# Shaping a minibinder against a Zn-ribbon OB-fold protein

The starting design is an 81-residue minibinder that rests a helix, a short strand and several loops against a Zn-ribbon domain-containing OB-fold protein from Bacillaceae.

Target sequence: MAVDSQISRPIPDIEKNKLYGPYFQGLQNNKLLVQQCNKCEHVQWPARDFCNRCHDSKLGWKEIQQSGNVYTYSVMYRAFHPWYKDRLPYAVVAVELEEGIRMLGSYFGSDVESLECGMRMKASFDKVNEDVTVLTWIKDETK

Starting binder: GNFFGNFFNVDLLQFARDLANESPDEDELDKAPRPGPGSEKPAYEILLEALKFLREIYADDEEKRRNFTKLIEIVERRLRQ

The predicted pose of the binder on its target:
Amino acid sequence: MAVDSQISRPIPDIEKNKLYGPYFQGLQNNKLLVQQCNKCEHVQWPARDFCNRCHDSKLGWKEIQQSGNVYTYSVMYRAFHPWYKDRLPYAVVAVELEEGIRMLGSYFGSDVESLECGMRMKASFDKVNEDVTVLTWIKDETK
Amino acid sequence: GNFFGNFFNVDLLQFARDLANESPDEDELDKAPRPGPGSEKPAYEILLEALKFLREIYADDEEKRRNFTKLIEIVERRLRQ
Repeated sequence: MAVDSQISRPIPDIEKNKLYGPYFQGLQNNKLLVQQCNKCEHVQWPARDFCNRCHDSKLGWKEIQQSGNVYTYSVMYRAFHPWYKDRLPYAVVAVELEEGIRMLGSYFGSDVESLECGMRMKASFDKVNEDVTVLTWIKDETK
Repeated sequence: GNFFGNFFNVDLLQFARDLANESPDEDELDKAPRPGPGSEKPAYEILLEALKFLREIYADDEEKRRNFTKLIEIVERRLRQ
């Protein structure tokens, strides 16, 4: 009998993405955080050192809604990393949220062929280890 | 600009990273992601943004930067079709 060997899930390089610290902390707390300019209140994703609208450098962070509609998706049929071999096919899904924000997350449901644009999705905060939680999308079947 | 937040979907980034490391090859790209029906252009735009992000991250690694540039050119060509 073979013991199921654990292959580590690939995780984001948080140290190379320090600007996104609050986003990753938000995921740890089951929240989606995006930047909001302190001067003009423009909400933006992805994060930058300055506001995309007024160019001010004073940016805060705002919690946004965790459900939205599929804008687009792609189905992945190849495993370049061994962690994905038992998880094919999966999808990478862009979900449209408030303020024109579109967020990308994976979908690991067994029914990828049922995905369609406009479908309702909600965030799932997948804890990978004690320090890292990643965003995925699951079907939003509650009303 | 990046409109989709592609930088933090680790599954897409790992895919794009591995694709660049194996050699920029149009045949390999054809075998990889399959956009949903009627959403092909936005799906390729998402991949393009991931590749551009990775190129910036690896700006100090000339070989990786070249590989990402080749992939970016391939994806841009497909977006024009």

The binder's phenylalanine-rich opening loop lies across target residues including Tyr20, Trp45 and Leu104. Its first helix runs from the target's Arg9 and Pro12 to Phe80. Further along, the binder's strand and the following loop form backbone hydrogen bonds with the target strand that carries Thr72, Tyr73 and Val75.

All structures and outcomes here are predictions from computation, untested by experiment. Each mutant carries one or more swaps in the binder and is compared with the best design so far.

## 1. D11V

The D11V mutant is predicted to bind the target much worse. In the first helix, Asp11 forms a salt bridge with target Arg9 and hydrogen bonds with target Tyr84 and Ser106. Valine's hydrocarbon side chain can do neither, which probably explains why the mutant cannot be placed reliably on the target.

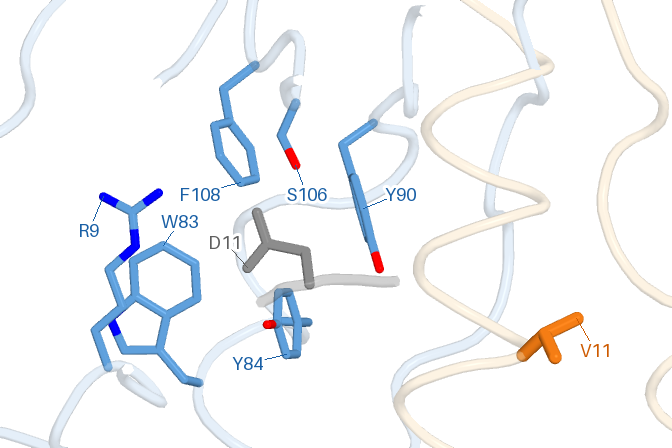
D11V laid onto the earlier pose near target Arg9, Tyr84 and Ser106, with the old side chain gray, the new one orange and target residues blue. Here and below, any dashes link polar atoms that lie close in one sampled model; a bond that most other predictions lack is treated as absent in the text.

## 2. L12R/R34Y

Relative to the starting design, L12R/R34Y makes a far poorer predicted binder. Leu12 rests on target Val92, while Arg34, in the binder's strand, pairs its backbone with target Val75 and lies against Tyr77. No dependable complex emerges. A charge beside valine may be costly, but either swap could be responsible.

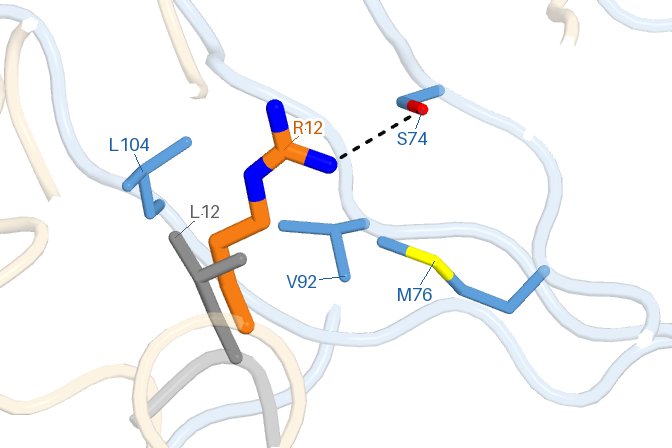
L12R with target Ser74, Met76, Val92 and Leu104.

## 3. F15A

Predicted binding with F15A improves greatly. Phe15, in the first helix, leans on target Phe80, whereas Ala15 meets target Met76. The binder's Gln14 trades target Pro10 for Tyr84, and its opening loop gives up contacts with target Tyr71 and Leu104.

Removing the bulky ring plausibly lets the helix settle more comfortably, showing that an aromatic contact can cost more than it contributes. F15A is carried forward.

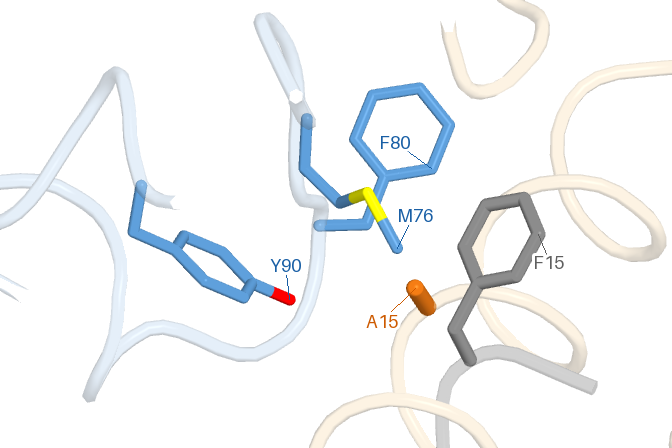
F15A with target Met76, Phe80 and Tyr90.

## 4. G36L/S39Y

Against the target, G36L/S39Y makes for a much worse predicted binder. In the loop after the binder's strand, Gly36 bonds backbone to backbone with target Tyr73, and Ser39 hydrogen-bonds to target Thr72. The mutant's position is uncertain. Large side chains may crowd this close approach, and leucine also lacks glycine's backbone freedom.

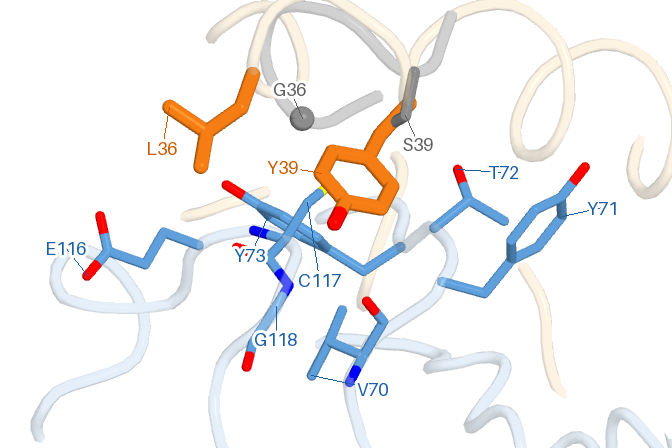
G36L/S39Y laid onto the earlier pose beside target Tyr71, Thr72 and Tyr73.

## 5. F3M/D11E/I46A

The binder with F3M/D11E/I46A is expected to bind less avidly than the best design so far. Glu11 retains aspartate's bonds to target Arg9, Tyr84 and Ser106 and also reaches Phe108. Met3 grazes target Pro46 and Arg102, where Phe3 had no lasting partner. In the third helix, Ala46 loses isoleucine's contact with target Leu104. That loss or glutamate's extra length could explain the decline.

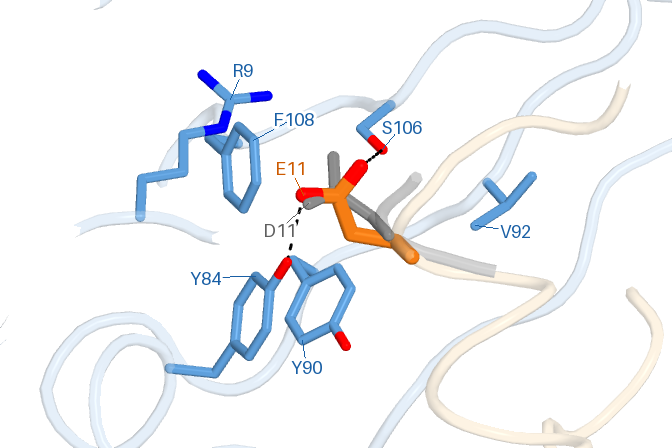
D11E with target Arg9, Tyr84, Ser106 and Phe108.

## 6. V10Q/S39H/A43D

The V10Q/S39H/A43D mutant is predicted to bind far worse. Gln10 keeps valine's contacts with target Pro10, Ile11 and Pro12, adding a hydrogen bond to the Ile11 backbone. In the third helix, Ala43 only skims the target strand, while Asp43 gains a backbone hydrogen bond to target Ser74.

However, His39 loses serine's bonds to target Thr72, and the binder's Gly36 and Ala15 part from target Tyr73 and Met76. The new bonds apparently cannot repay these losses.

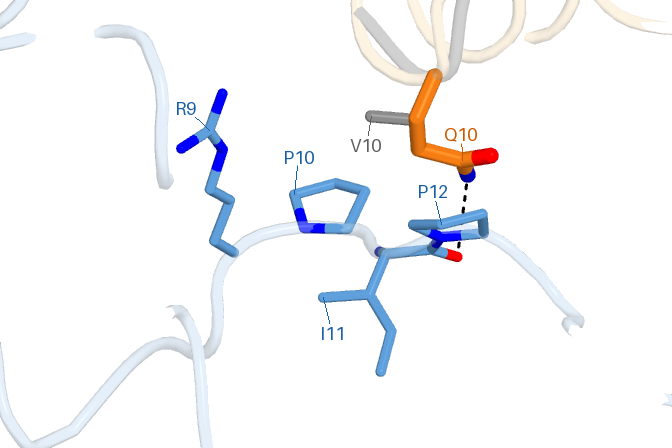
V10Q with target Arg9, Pro10, Ile11 and Pro12.

## 7. N6A/V10F

Compared with the best design so far, N6A/V10F gives a much poorer predicted binder. Ala6 loses the contact that Asn6 makes with target Tyr20. Phe10 touches only Pro12 of the target's Pro10–Pro12 stretch, and the binder's Ala15 leaves target Met76. The ring may nudge the helix out of place, though its effect cannot be separated from that of N6A.

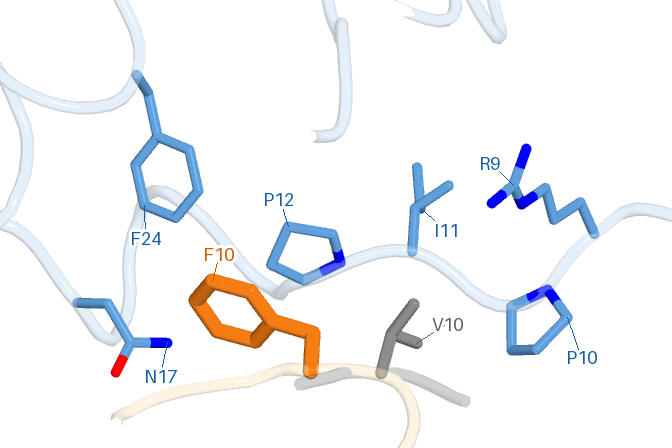
V10F with target Pro10, Ile11, Pro12 and Phe24.

## 8. N9W/P37L

Predicted binding with N9W/P37L worsens sharply. Asn9 sits against target Leu104 just before the first helix, and the loop residue Pro37 brushes target Tyr73. The mutant finds no convincing placement. Tryptophan may be too large, or losing proline may loosen the loop.

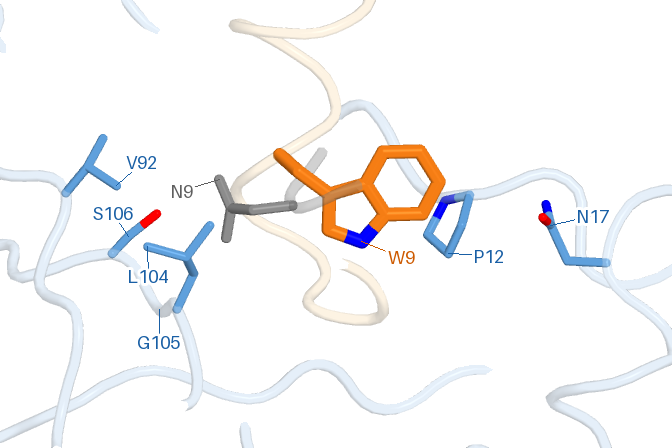
N9W with target Val92, Leu104 and Ser106.

## 9. D11Q

D11Q makes for a far worse binder in the prediction, with no trustworthy pose. Glutamine can form hydrogen bonds but cannot replace aspartate's salt bridge with target Arg9. Since the similarly sized glutamate preserves that network in mutant 5, the negative charge is probably what matters.

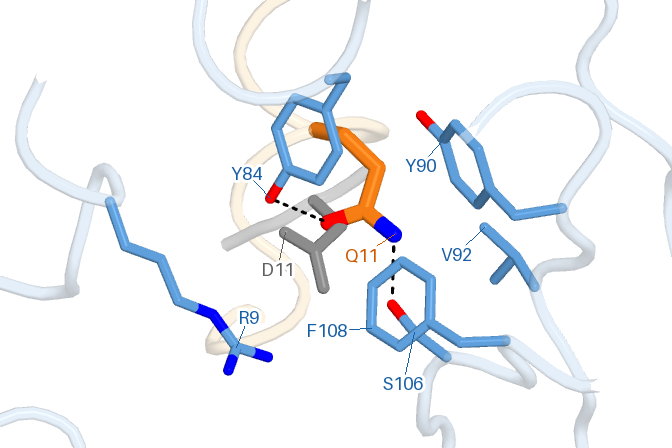
D11Q with target Arg9, Tyr84, Tyr90 and Ser106.

## 10. A43T

With A43T, the binder is expected to bind much less avidly than the best design so far. Ala43 lightly touches target Thr72, Tyr73 and Ser74, and with threonine the complex becomes uncertain. A light contact need not mean spare room: threonine's branched side chain may crowd the strand, and it also suits a helix less well.

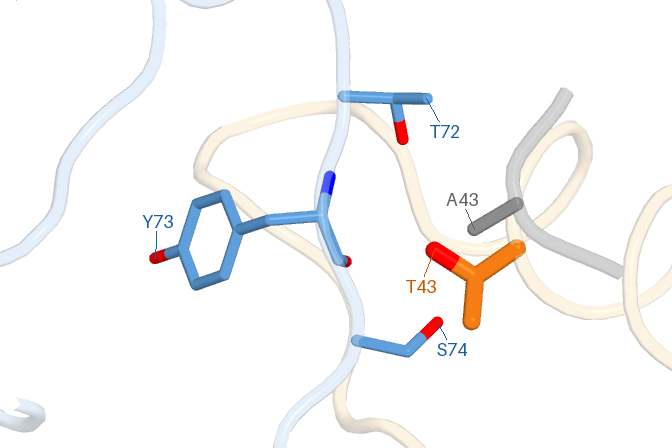
A43T laid onto the earlier pose beside target Thr72, Tyr73 and Ser74.

## 11. F7W/V10I/A15V

The F7W/V10I/A15V mutant is predicted to bind much worse. It enlarges Phe7 against target Tyr20, Val10 against target Pro10–Pro12, and Ala15 against target Met76. No reliable arrangement results. Crowding would fit the earlier benefit of shrinking residue 15, but no single swap can be blamed.

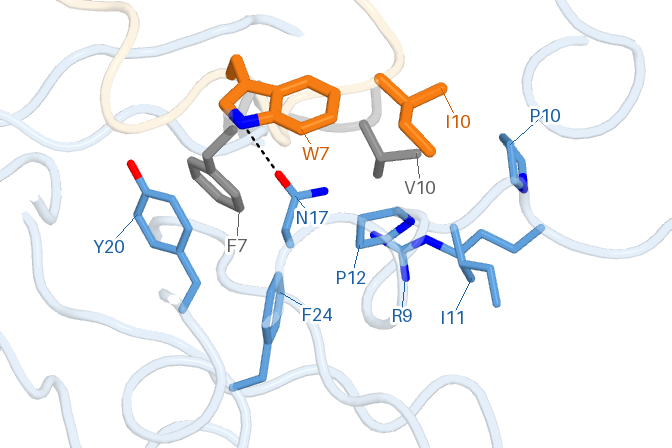
V10I and F7W with target Pro10, Ile11, Pro12 and Tyr20.

## 12. F7Y/A15R/D18Q

Relative to the best design so far, F7Y/A15R/D18Q yields a far poorer predicted binder, whose placement is unresolved. Tyr7 adds a hydroxyl near target Tyr20, and Arg15 puts bulk and charge beside target Met76. Gln18 replaces a first-helix aspartate that hydrogen-bonds to the backbone of target Phe80 and His81. A carboxylate suits backbone NH groups, so its removal may contribute.

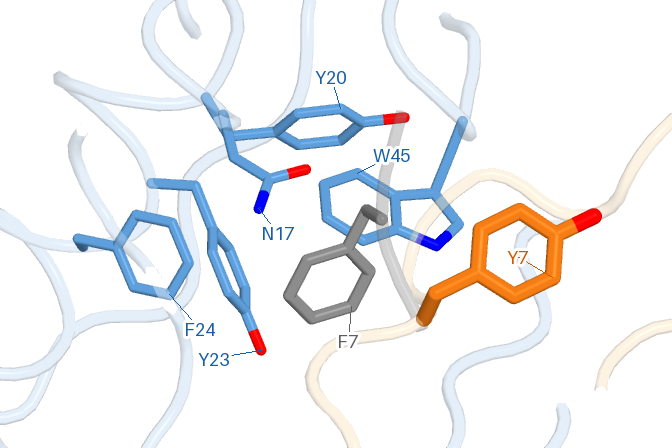
F7Y laid onto the earlier pose near target Tyr20, Phe24 and Trp45.

## 13. N9S/D11Y

Predicted binding with N9S/D11Y falls steeply, and no credible pose remains. Ser9 shortens the side chain against target Leu104, while Tyr11 puts a neutral ring where aspartate pairs with target Arg9. Given D11V and D11Q, the lost charge is the likelier cause, although N9S may add to it.

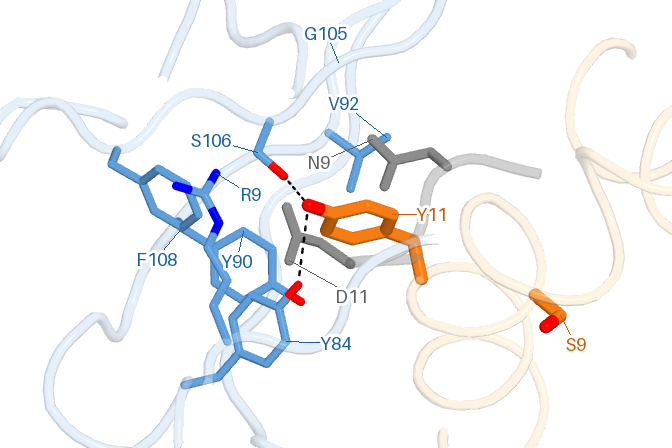
D11Y and N9S with target Arg9, Tyr84, Val92 and Ser106.

## 14. F7Y/P35I

Against the target, F7Y/P35I makes for a much worse predicted binder. Phe7 contacts target Tyr20, and Pro35, in the binder's strand, just reaches target Tyr73 and Ser74. The mutant cannot be positioned with confidence, and these contacts do not explain why. Proline's rigidity may help shape the strand.

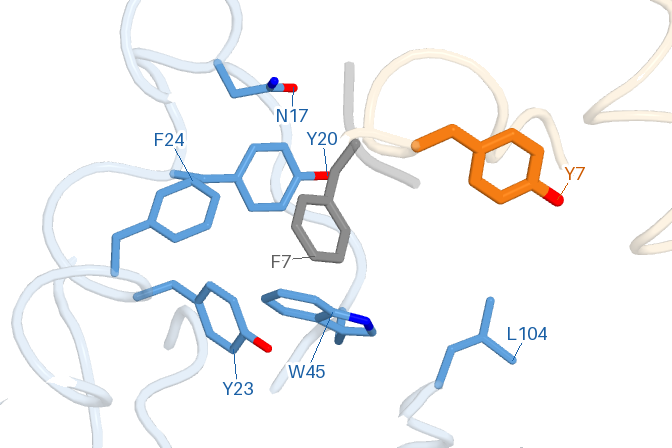
F7Y laid onto the earlier pose near target Asn17, Tyr20 and Trp45.

## 15. F3P/F7E

The binder with F3P/F7E is expected to bind more avidly than the best design so far. Neither Phe3 nor Pro3 holds a lasting contact. Where Phe7 rests on target Tyr20, Glu7 hydrogen-bonds to it and lies against target Trp45 and Pro46. Elsewhere, the binder's Lys31 pairs its backbone with target Tyr77, and its Ala32 meets target Met76 and Arg78.

Glutamate may suit the tyrosine hydroxyl, while proline may stiffen the loop. Their contributions are inseparable, and both are carried forward.

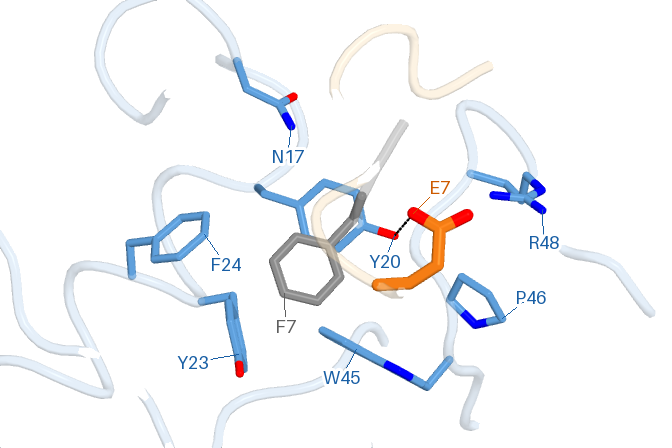
F7E with target Tyr20, Trp45, Pro46 and Arg48.

## 16. A43L

The A43L mutant is predicted to bind far worse. Ala43 now makes a backbone hydrogen bond to target Thr72, which Leu43 exchanges for contact with target Ser74. The binder picks up contacts with target Phe24 and Phe108, but its Ala15 and Ala32 leave target Met76 and its Lys31 releases target Tyr77. Together with the threonine and aspartate mutants, this suggests that added bulk here disturbs the wider fit.

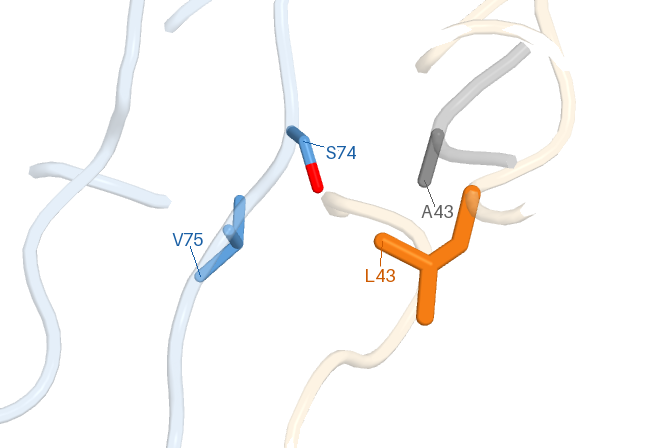
A43L beside target Ser74 and Val75, with the old binder laid onto the new pose.

## 17. L12M/I46M

Relative to the best design so far, L12M/I46M makes a poorer predicted binder. Met12 keeps target Val92 and adds Met76, while Met46 keeps target Leu104 and adds Tyr73. Yet the binder's Lys31 loses its bond to target Tyr77, and its Ala32 leaves target Met76. The longer, more flexible methionines may reach further at the expense of neighboring contacts.

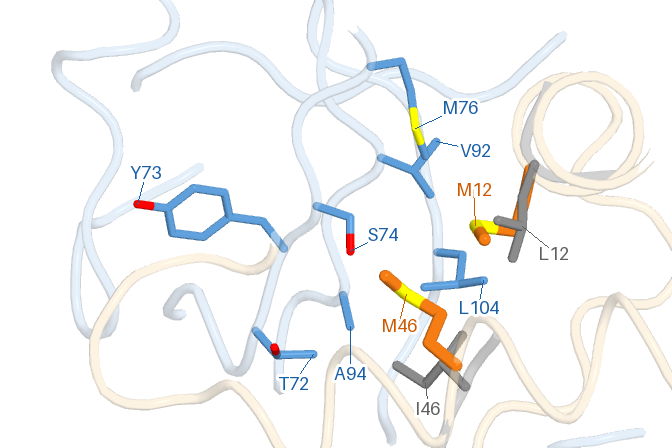
L12M and I46M with target Tyr73, Met76, Val92 and Leu104.

## 18. F4N/P33I/R34K

Predicted binding with F4N/P33I/R34K improves. Phe4 by now lies against target Asp13, Lys16 and Asn17, whereas Asn4 only brushes the latter two. In the strand, Ile33 keeps proline's contact with target Met76, and Lys34 keeps arginine's contacts with target Val75 and Tyr77. The backbone bond to target Tyr77 shifts from the binder's Lys31 to Ala32, which leaves target Met76.

Isoleucine favors strands, and asparagine may suit its polar surroundings, but the contacts single out no cause. All three swaps are kept.

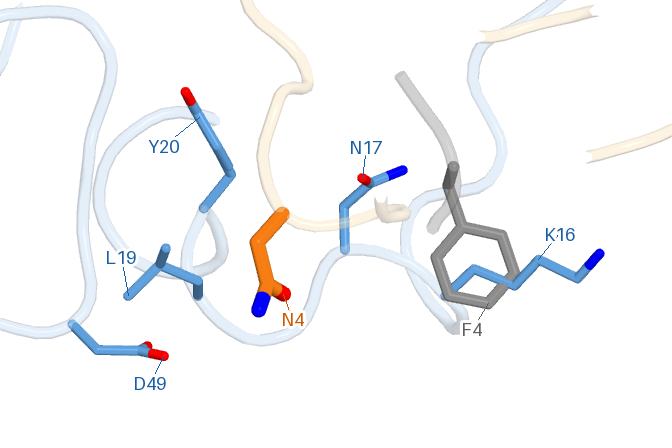
F4N near target Lys16, Asn17 and Tyr20, with the old binder laid onto the new pose.

## The final design

The best design overall carries F3P/F4N/F7E/F15A/P33I/R34K. It is predicted to bind far better than the starting design, with a confidently modelled interface.

Final binder: GNPNGNEFNVDLLQAARDLANESPDEDELDKAIKPGPGSEKPAYEILLEALKFLREIYADDEEKRRNFTKLIEIVERRLRQ

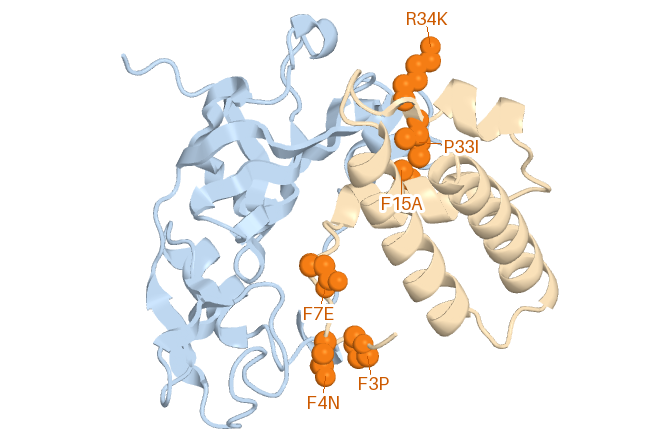
The whole final complex, with the target pale blue, the binder pale orange and side chains that differ from the start as orange spheres.

## What this target wants

The predictions favor aspartate at binder position 11, engaging target Arg9, Tyr84 and Ser106. Every neutral replacement tried accompanies a large predicted loss. Around it, they favor modest side chains: Asn9 against target Leu104, Val10 against target Pro10–Pro12, Leu12 against target Val92, and especially Ala15 against target Met76. The binder's Asp18 bonds to the target's Phe80 backbone, and its Glu28 pairs with target Arg78.

Along the target's Thr72–Tyr77 stretch, the predictions favor close backbone contact through binder residues 32, 34, 36, 39 and 43. That means keeping Gly36, Ser39 and Ala43 small, with hydrophobic Ile33 and Ile46 meeting target Met76 and Leu104. In the binder's opening loop they favor fewer aromatic rings, with Glu7 beside target Pro46, although that evidence comes from combined swaps.

The changes to avoid are removing the charge at binder position 11, enlarging positions 15 and 43, and adding contacts at the cost of the backbone pairing.